# An antibody Fv against the small subunit of molybdopterin converting factor

A single tryptophan marks the site, on a strand near a short helix and a C-terminal tail that ends in two glycines. It belongs to the target, the small subunit of molybdopterin converting factor from Actinomycetes. All structures and binding outcomes described here were computed, not measured.

Target sequence: MAVVTVRYWAGAKRAAGVDHEMLAADTVGRLRAVLAERPALLQLSVVASFLVDGQRAHDTTALGDGAEVDVLPPFAGG

Starting Fv: VH: EVQLVQSGAEVKKPGSSVKVSCKASGGSSISIPVSWVRQAPGQGLEWMGVINPLFGIKNYAQKFQGRVTITADESTSTAYMELSSLRSEDTAVYYCAREFLDLSSFKKEIYWGQGTLVTVSS VL: NFMLTQPHSVSESPGKTVTISCTRSSGSIGDDYVQWYQQRPGSAPTTVIYDDDERQSGVPDRFSGSIDSSSNSASLTISGLKTEDEADYYCQSVNYLPMYAVFGGGTKLTVL

In silico complex, binder last:
């Protein structure tokens, strides 16, 4: 099980209550499920985009130890 | 240095369509939301809709449902807004706005295109 | 849905502080994010504040944004007012699901 740094942007930050945290997950889909277990993050987890080490990711994307994951809400202004 | 460059001004007849482009250049580009906003002469800003290219999901303001189509081409860093069945009240400056993320500083920025004047007249 | 109400105009002298309000008609101002944009005559908007209180790069720290849950409003505060601050200012509320945004009606700031 990889331990990754999760960074929260915009509305994800407010929902998570922190700017970042360390979580254990071996895929983005597992990480999405981990976030979905927290009531404050449930709705966001359904619609969030994920970047893994700065690159667009899908639920099947593998996570290595020390990966940096950015959680982005689907829309943040303009 | 991020720039959003929109296509040039257009003059259209009522009942026709217009397609405005918005190309991003400079800086690191990530597939992120693109919004379209218009401003009629002497009026305020009016939100038209948004596309999130990562999921291919989009939403339009109810006023424009059925007349607007927003699309994105990630390979060229270009977003498009097409408005059909044009009327004189659609005369406005059309703007795109895009997020850009600086992952190293953990900051985002929202940039605006220069605007595209669309004039609808008979 | 909801509306964002801004004063039509505000004015203040150079060196003073002005606050532009943005009041939400229904639902909580704190459920969404508030952005602030500046628009000079004949120009495209530029971003001043995003995510309630974060300044866009290059914006002086005399510009600040805040949220007041008790009045269900957001505010843009400009201290040390300068003549170049004379512009129209728009607030915007942004939501994730469904994805939408709402602009306020805009405020004309005059620096006398």
């Amino acid at each position: 099980m990889a331990v990754v740094t999760v960074r929260y942007w915009a509305g994800a930050k407010r929902a998570a209550g922190v700017d970042h945290e360390m979580l254990a997950a071996d895929t983005v889909g597992r990480l999405r499920a981990v976030l979905a277990e927290r009531p404050a993050l449930l709705q966001l987890s359904v619609v969030a985009s994920f970047l893994v080490d700065g690159q667009r990711a899908h639920d099947t994307t593998a996570l290595g130890d020390g990966a940096e994951v950015d959680v982005l809400p689907p829309f943040a202004g303009g | 240095e991020v720039q959003l460059v929109q296509s040039g001004a257009e003059v259209k007849k009522p009942g026709s369509s217009v397609k405005v482009s918005c190309k991003a250049s400079g800086g690191s580009s990530i597939s992120i939301p693109v919004s379209w906003v218009r401003q009629a002469p002497g009026q305020g800003l009016e939100w038209m809709g948004v596309i999130n290219p990562l999921f291919g999901i989009k939403n339009y303001a109810q006023k424009f449902q059925g007349r607007v189509t927003i699309t994105a081409d990630e390979s060229t860093s270009t977003a498009y807004m097409e408005l059909s069945s044009l009327r004189s009240e659609d005369t406005a400056v059309y703007y795109c706005a895009r997020e850009f993320l600086d992952l190293s500083s953990f900051k985002k920025e929202i940039y605006w295109g220069q605007g595209t004047l669309v004039t609808v007249s008979s | 849905n909801f509306m964002l109400t801004q004063p039509h105009s505000v004015s203040e002298s150079p060196g003073k502080t002005v606050t532009i309000s943005c009041t939400r008609s229904s639902g909580s101002i704190g459920d969404d994010y508030v952005q602030w944009y500046q628009q000079r005559p004949g120009s495209a908007p530029t971003t001043v504040i995003y995510d309630d209180d974060e300044r866009q790069s290059g914006v002086p720290d005399r510009f600040s944004g805040s949220i007041d849950s008790s009045s269900n409003s957001a505010s843009l505060t400009i201290s040390g007012l300068k003549t170049e601050d004379e512009a129209d200012y728009y607030c915007q509320s942004v939501n994730y699901l469904p994805m939408y945004a709402v602009f306020g009606g805009g405020t004309k700031l005059t620096v006398l």

Binder residues are marked HC (heavy chain) or LC (light chain), and unmarked residues are the target's. Numbering is sequential along each chain.

In the starting model, CDR-H3 lay against Trp9 and its strand, while CDR-L1 and CDR-L2 met the helix around Arg14. The tail, Pro73 to Gly78, ran between the antibody's chains. Each variant paired two substitutions on the best design so far, so neither was tested alone.

## HC Leu54→Ile and LC Tyr96→Arg

This pair was a predicted loss for binding. HC Leu54 in CDR-H2 had rested on Ser49 and Arg56, and LC Tyr96 in CDR-L3 on Gly11, Leu44, Pro73 and Pro74. The variant could not be placed reliably, but a charged arginine may have suited that largely nonpolar patch poorly.

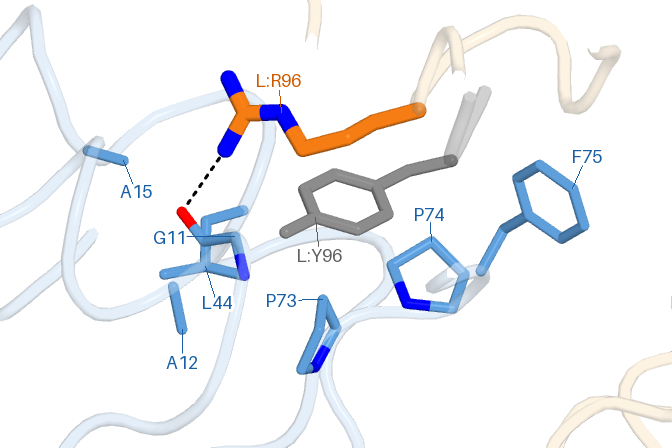
LC Tyr96→Arg is shown with the old side chain in gray, the new in orange, and target residues including Gly11, Leu44, Pro73 and Pro74 in blue. Dashes in these pictures mark polar contacts in a single prediction; only those that persist from model to model count as bonds in the text.

## HC Ser31→Tyr and HC Ile110→Thr

In the predictions, these substitutions appeared neutral, and the starting design was kept. HC Ser31 in CDR-H1 had only grazed Arg56, and tyrosine found no lasting partner. In CDR-H3, threonine gave up the isoleucine's contact with Gly77.

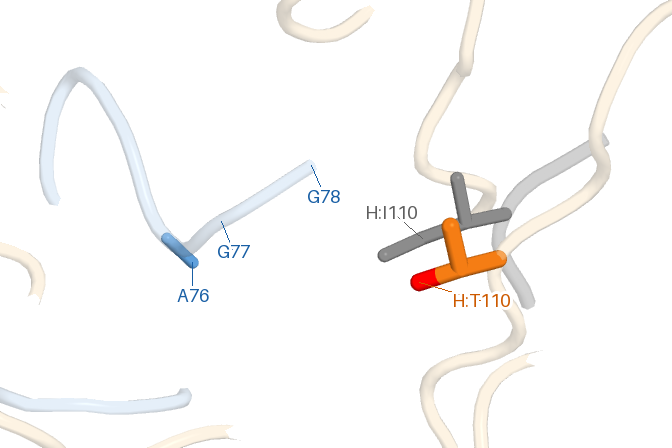
HC Ile110→Thr is shown beside target Ala76, Gly77 and Gly78.

## LC Asp32→Gly and LC Gln92→Leu

Modeling suggested that, with these substitutions, the binder gained a great deal of affinity, and both were carried forward. The backbone hydrogen bond from LC Asp32 in CDR-L1 to Arg14 disappeared. In CDR-L3, glutamine's bond to the Gly78 backbone gave way to a glancing contact between leucine and Ala76. Meanwhile, HC Ser35 and HC Trp47 gained hydrogen bonds to the Ala76 backbone, so the benefit may have come from a reseated tail.

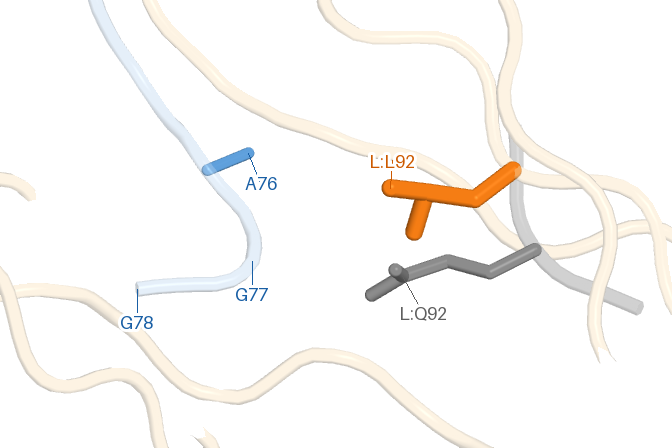
LC Gln92→Leu is shown beside target Ala76, Gly77 and Gly78.

## HC Ile57→Leu and HC Leu101→Trp

This variant was a large predicted loss for binding. In CDR-H2, HC Leu57 met Pro74, whereas isoleucine had brushed Ser49. In CDR-H3, tryptophan kept the leucine's contacts with Trp9 and Leu72 but not Phe75. HC Ser35 also lost its bond to Ala76, suggesting that the added bulk may have displaced the tail.

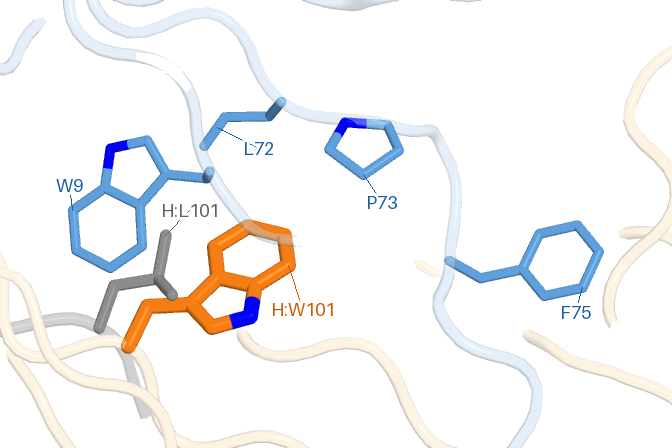
HC Leu101→Trp is shown with target Trp9, Leu72, Pro73 and Phe75.

## HC Ser35→Lys and LC Asp52→Tyr

By calculation, this pair appeared neutral, and it was not adopted. In CDR-H1, serine's hydrogen bonds along the tail backbone gave way to lysine lying against Gly78. In CDR-L2, tyrosine stayed against Arg14 without the aspartate's salt bridge. New packing elsewhere, including HC Phe55 on Leu51, may have compensated.

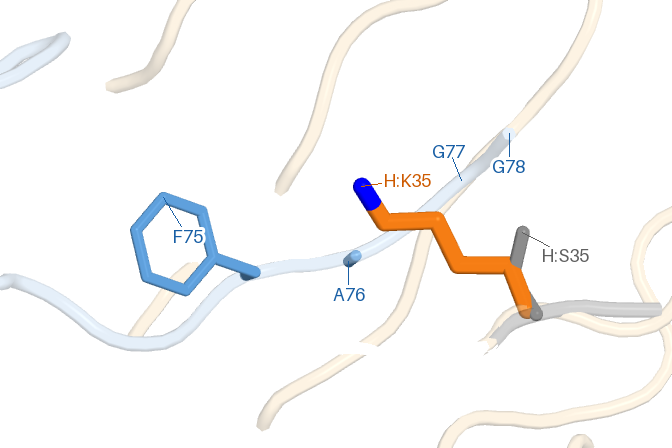
HC Ser35→Lys is shown along the target tail from Phe75 to Gly78.

## HC Leu103→Tyr and LC Tyr33→Ile

Modeling suggested that the binder lost affinity with these changes. HC Tyr103 in CDR-H3 preserved the leucine's contacts with Arg7, Trp9 and Leu51 and also reached Asp70. LC Ile33 in CDR-L1 still touched Ala10 but lacked the tyrosine's packing on Gly11 and hydrogen bond to the Pro74 backbone, a plausible cost of removing the phenol.

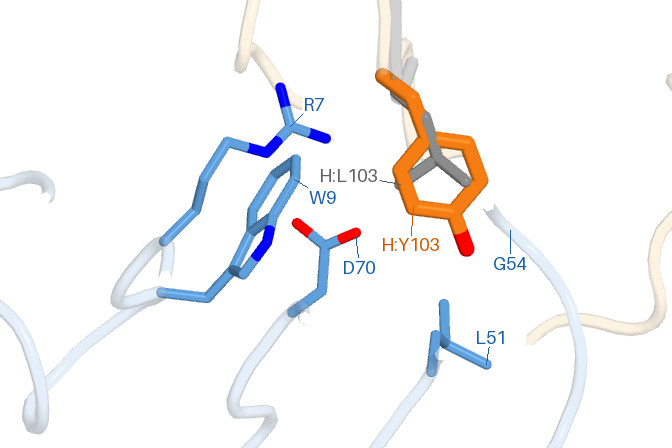
HC Leu103→Tyr is shown with target Arg7, Trp9, Leu51 and Asp70.

## HC Val50→Ile and LC Asp51→Ile

Together these were a severe loss for computed binding. HC Val50 in CDR-H2 had touched Ala76, and LC Asp51 in CDR-L2 had hydrogen-bonded to the Ala10 backbone. No dependable arrangement emerged for the variant, so crowding of the tail and loss of that bond remained only possible explanations.

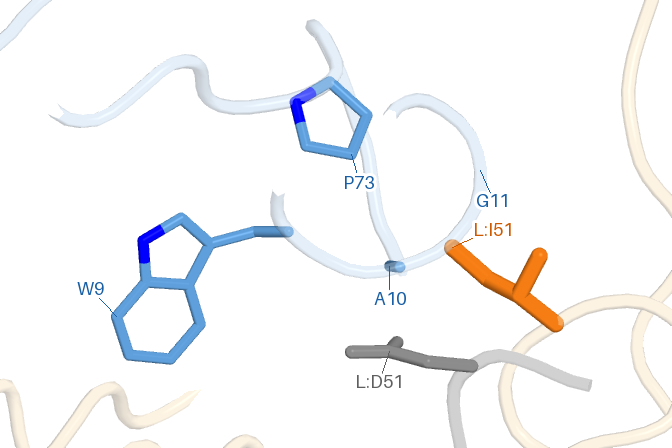
LC Asp51→Ile is shown with target Trp9, Ala10, Gly11 and Pro73.

## HC Lys108→Ile and LC Asp51→Ile

In the models, this combination appeared to compromise binding. HC Ile108 in CDR-H3 lay on Trp9, whereas lysine had lain on Phe75. LC Ile51 remained against Ala10, but its hydrocarbon side chain could not replace the aspartate's hydrogen bond. A neighboring salt bridge from LC Asp53 to Lys13 also vanished.

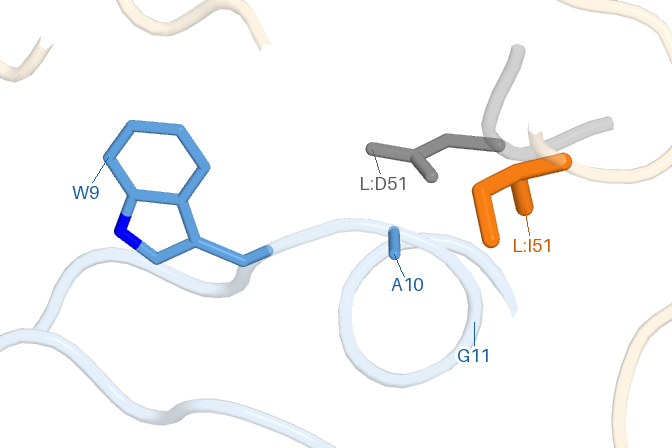
LC Asp51→Ile is shown beside target Trp9, Ala10 and Gly11.

## HC Arg98→Gly and HC Phe106→Tyr

Upon these CDR-H3 substitutions, the binder was predicted to gain affinity, and both joined the best design so far. Tyrosine kept the ring's packing on Arg7, Tyr8, Trp9 and Asp19 and added hydrogen bonds to the backbones of Tyr8 and Asp19, presumably through its hydroxyl. HC Arg98 had only skimmed Gly77, and glycine skimmed Phe75, although removing so large a side chain could have helped indirectly.

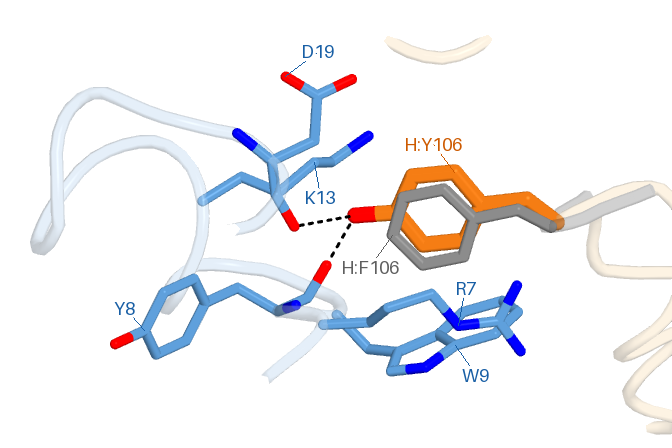
HC Phe106→Tyr is shown with target Arg7, Tyr8, Trp9 and Asp19.

## HC Tyr106→Gly and LC Leu92→Gln

This pair was a large loss for predicted binding. Glycine surrendered the tyrosine's packing and hydrogen bonds, leaving faint contact with Arg7 and Trp9. LC Leu92 had by now settled against Gly77. Glutamine bonded to the Gly78 backbone instead, and HC Ser35 and HC Trp47 lost their packing on Ala76.

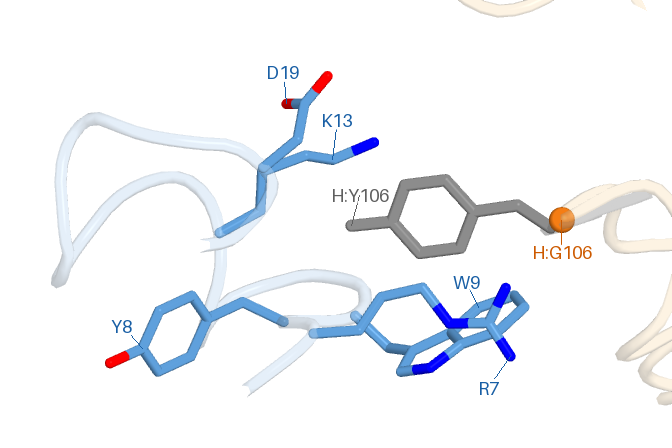
HC Tyr106→Gly is shown with target Arg7, Tyr8, Trp9 and Asp19.

## HC Tyr106→Trp and LC Asp51→Trp

As computed, the tryptophans appeared to weaken binding. HC Trp106 reached His20 and kept the hydrogen bond to Tyr8, but not that to Asp19. LC Trp51 spread over Trp9, Ala10 and Pro73 without bonding to the Ala10 backbone. Larger rings seemed a poor exchange for well-placed polar groups.

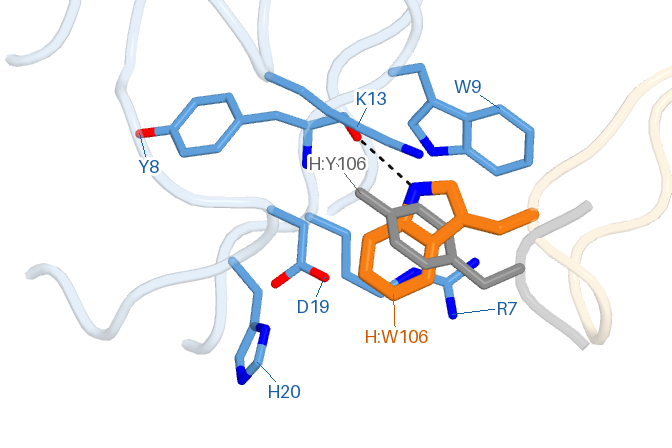
HC Tyr106→Trp is shown with target Arg7, Tyr8, Trp9, Asp19 and His20.

## HC Tyr106→Phe and LC Pro98→Lys

Modeling suggested that this variant lost much affinity. Phenylalanine packed as tyrosine had, but without the hydrogen bonds to Tyr8 and Asp19. Neither LC Pro98 nor its replacement made persistent target contact. The missing hydroxyl probably mattered, though removing proline might also have loosened CDR-L3.

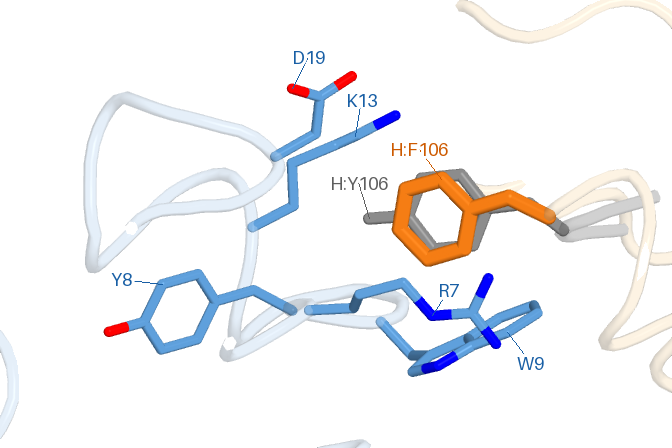
HC Tyr106→Phe is shown with target Arg7, Tyr8, Trp9 and Asp19.

## HC Phe55→Lys and LC Glu54→Lys

The lysines were a predicted loss for binding. HC Phe55 in CDR-H2 had covered Ser49, Phe50, Leu51, Arg56 and Leu72. Lysine retained only Ser49 of these and bonded to the Val46 backbone, with its charge near Arg32. In CDR-L2, the glutamate's salt bridge to Lys13 became a meeting of like charges. Repulsion was plausible at both sites.

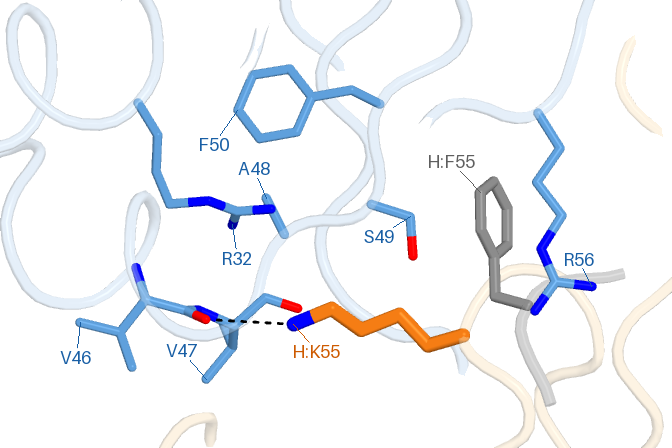
HC Phe55→Lys is shown with target Arg32, Val46, Ser49, Phe50 and Arg56.

## HC Leu103→Ile and LC Leu92→Val

In the predictions, these substitutions appeared to compromise binding severely. HC Ile103 kept the backbone bond to Arg7 and the packing on Trp9 and Leu51. The shorter LC Val92 left Gly77 and scarcely reached Gly78, which lost contacts with HC Ile110 and LC Gln35. The changes pointed to a looser hold on the tail.

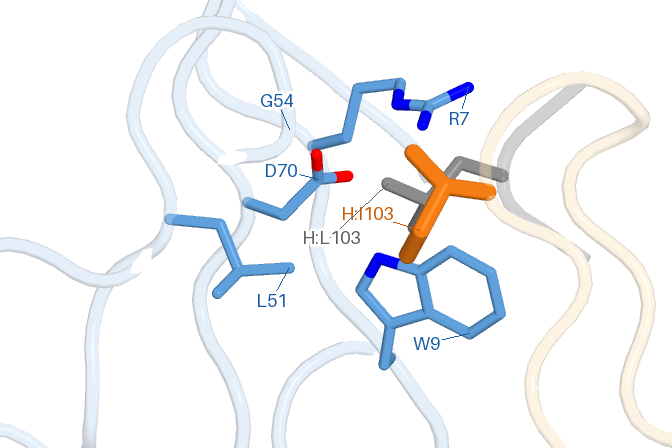
HC Leu103→Ile is shown with target Arg7, Trp9 and Leu51.

## HC Ser29→Phe and LC Leu92→Gln

With this pair, the modeled binder lost affinity. Neither HC Ser29 nor phenylalanine engaged the target steadily from CDR-H1. Glutamine again traded leucine's contact with Gly77 for a bond to Gly78, and heavy-chain packing on Ala76 receded. The tail may have been less well seated despite new hydrogen bonds.

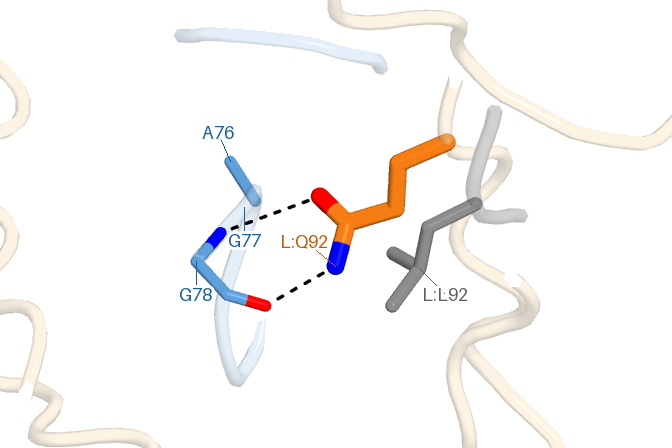
LC Leu92→Gln is shown beside target Ala76, Gly77 and Gly78.

## HC Glu99→Asp and HC Leu103→Phe

These CDR-H3 substitutions were a computed loss for binding. The shorter aspartate touched Gly77 instead of Phe75. Phenylalanine kept the leucine's contacts and added Asp70, as tyrosine had earlier. HC Ser35 and HC Val50 lost packing on Ala76 and Phe75, respectively, which may have outweighed the addition.

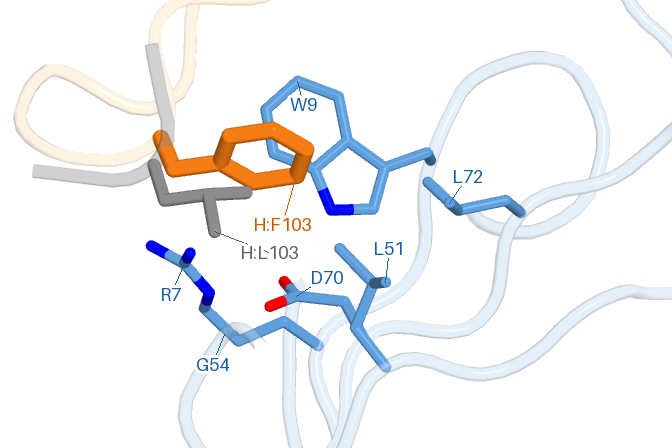
HC Leu103→Phe is shown with target Arg7, Trp9, Leu51 and Asp70.

## HC Lys58→Ala and LC Leu92→Gln

By calculation, this variant appeared to impair binding. HC Lys58 in CDR-H2 had no stable target contact, nor did alanine. Glutamine this time stayed against Gly77 while bonding to Gly78, so loss of Gly77 packing could not explain every glutamine result. HC Ser35 again lost its packing on Ala76, and HC Phe55 withdrew from Phe50 and Leu72.

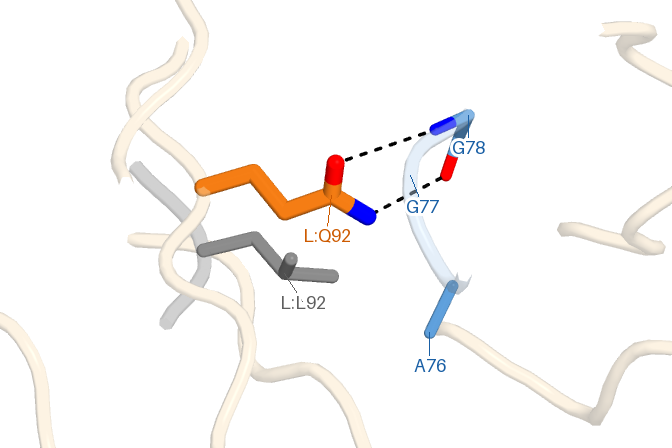
LC Leu92→Gln is shown with target Ala76, Gly77 and Gly78.

## The resulting design

The best design overall carried LC Asp32→Gly, LC Gln92→Leu, HC Arg98→Gly and HC Phe106→Tyr, and was predicted to bind far better than the starting Fv. Its interface was modeled with confidence.

Final Fv: VH: EVQLVQSGAEVKKPGSSVKVSCKASGGSSISIPVSWVRQAPGQGLEWMGVINPLFGIKNYAQKFQGRVTITADESTSTAYMELSSLRSEDTAVYYCAGEFLDLSSYKKEIYWGQGTLVTVSS VL: NFMLTQPHSVSESPGKTVTISCTRSSGSIGDGYVQWYQQRPGSAPTTVIYDDDERQSGVPDRFSGSIDSSSNSASLTISGLKTEDEADYYCLSVNYLPMYAVFGGGTKLTVL

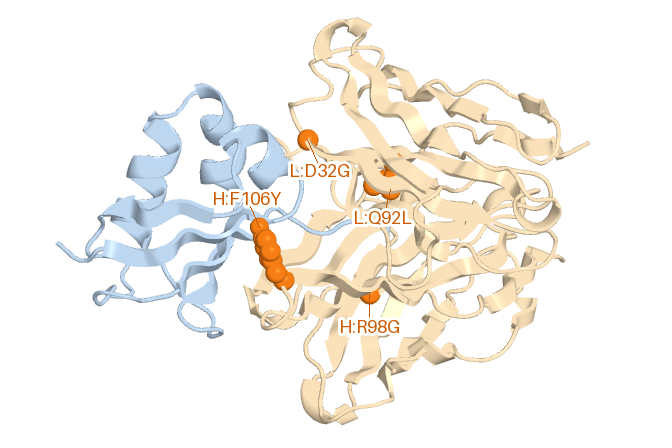
The whole final complex is shown with the target in pale blue, the binder in pale orange, and side chains that differ from the start as orange spheres.

## What the target asked of a binder

Around Trp9, the predictions favored nonpolar packing combined with hydrogen bonds to the target backbone. HC Leu101 and HC Leu103 lay against the tryptophan, while HC Tyr106 supplied both a ring and bonds to Tyr8 and Asp19. Nearby, aromatic HC Phe55 covered the strand from Ser49 to Leu51.

At the tail, they favored LC Leu92 beside Gly77, which had arrived together with LC Gly32. Polar groups from HC Ser35, LC Gln35, LC Tyr37 and LC Thr47 held the glycine backbones. At the helix they favored acidic residues, with LC Asp51 bonding to Ala10 just before it and LC Glu54 pairing with Lys13. The salt bridge from LC Asp52 to Arg14 seemed more dispensable.

Subject to the ambiguity of paired substitutions, the predictions argued against glutamine or valine in place of LC Leu92, hydrophobic replacements for LC Asp51, and lysine facing the target's basic residues. They also disfavored every replacement tried for HC Leu101, HC Leu103 and HC Tyr106. An added contact was no guarantee of better predicted binding, particularly when packing around the tail was disturbed.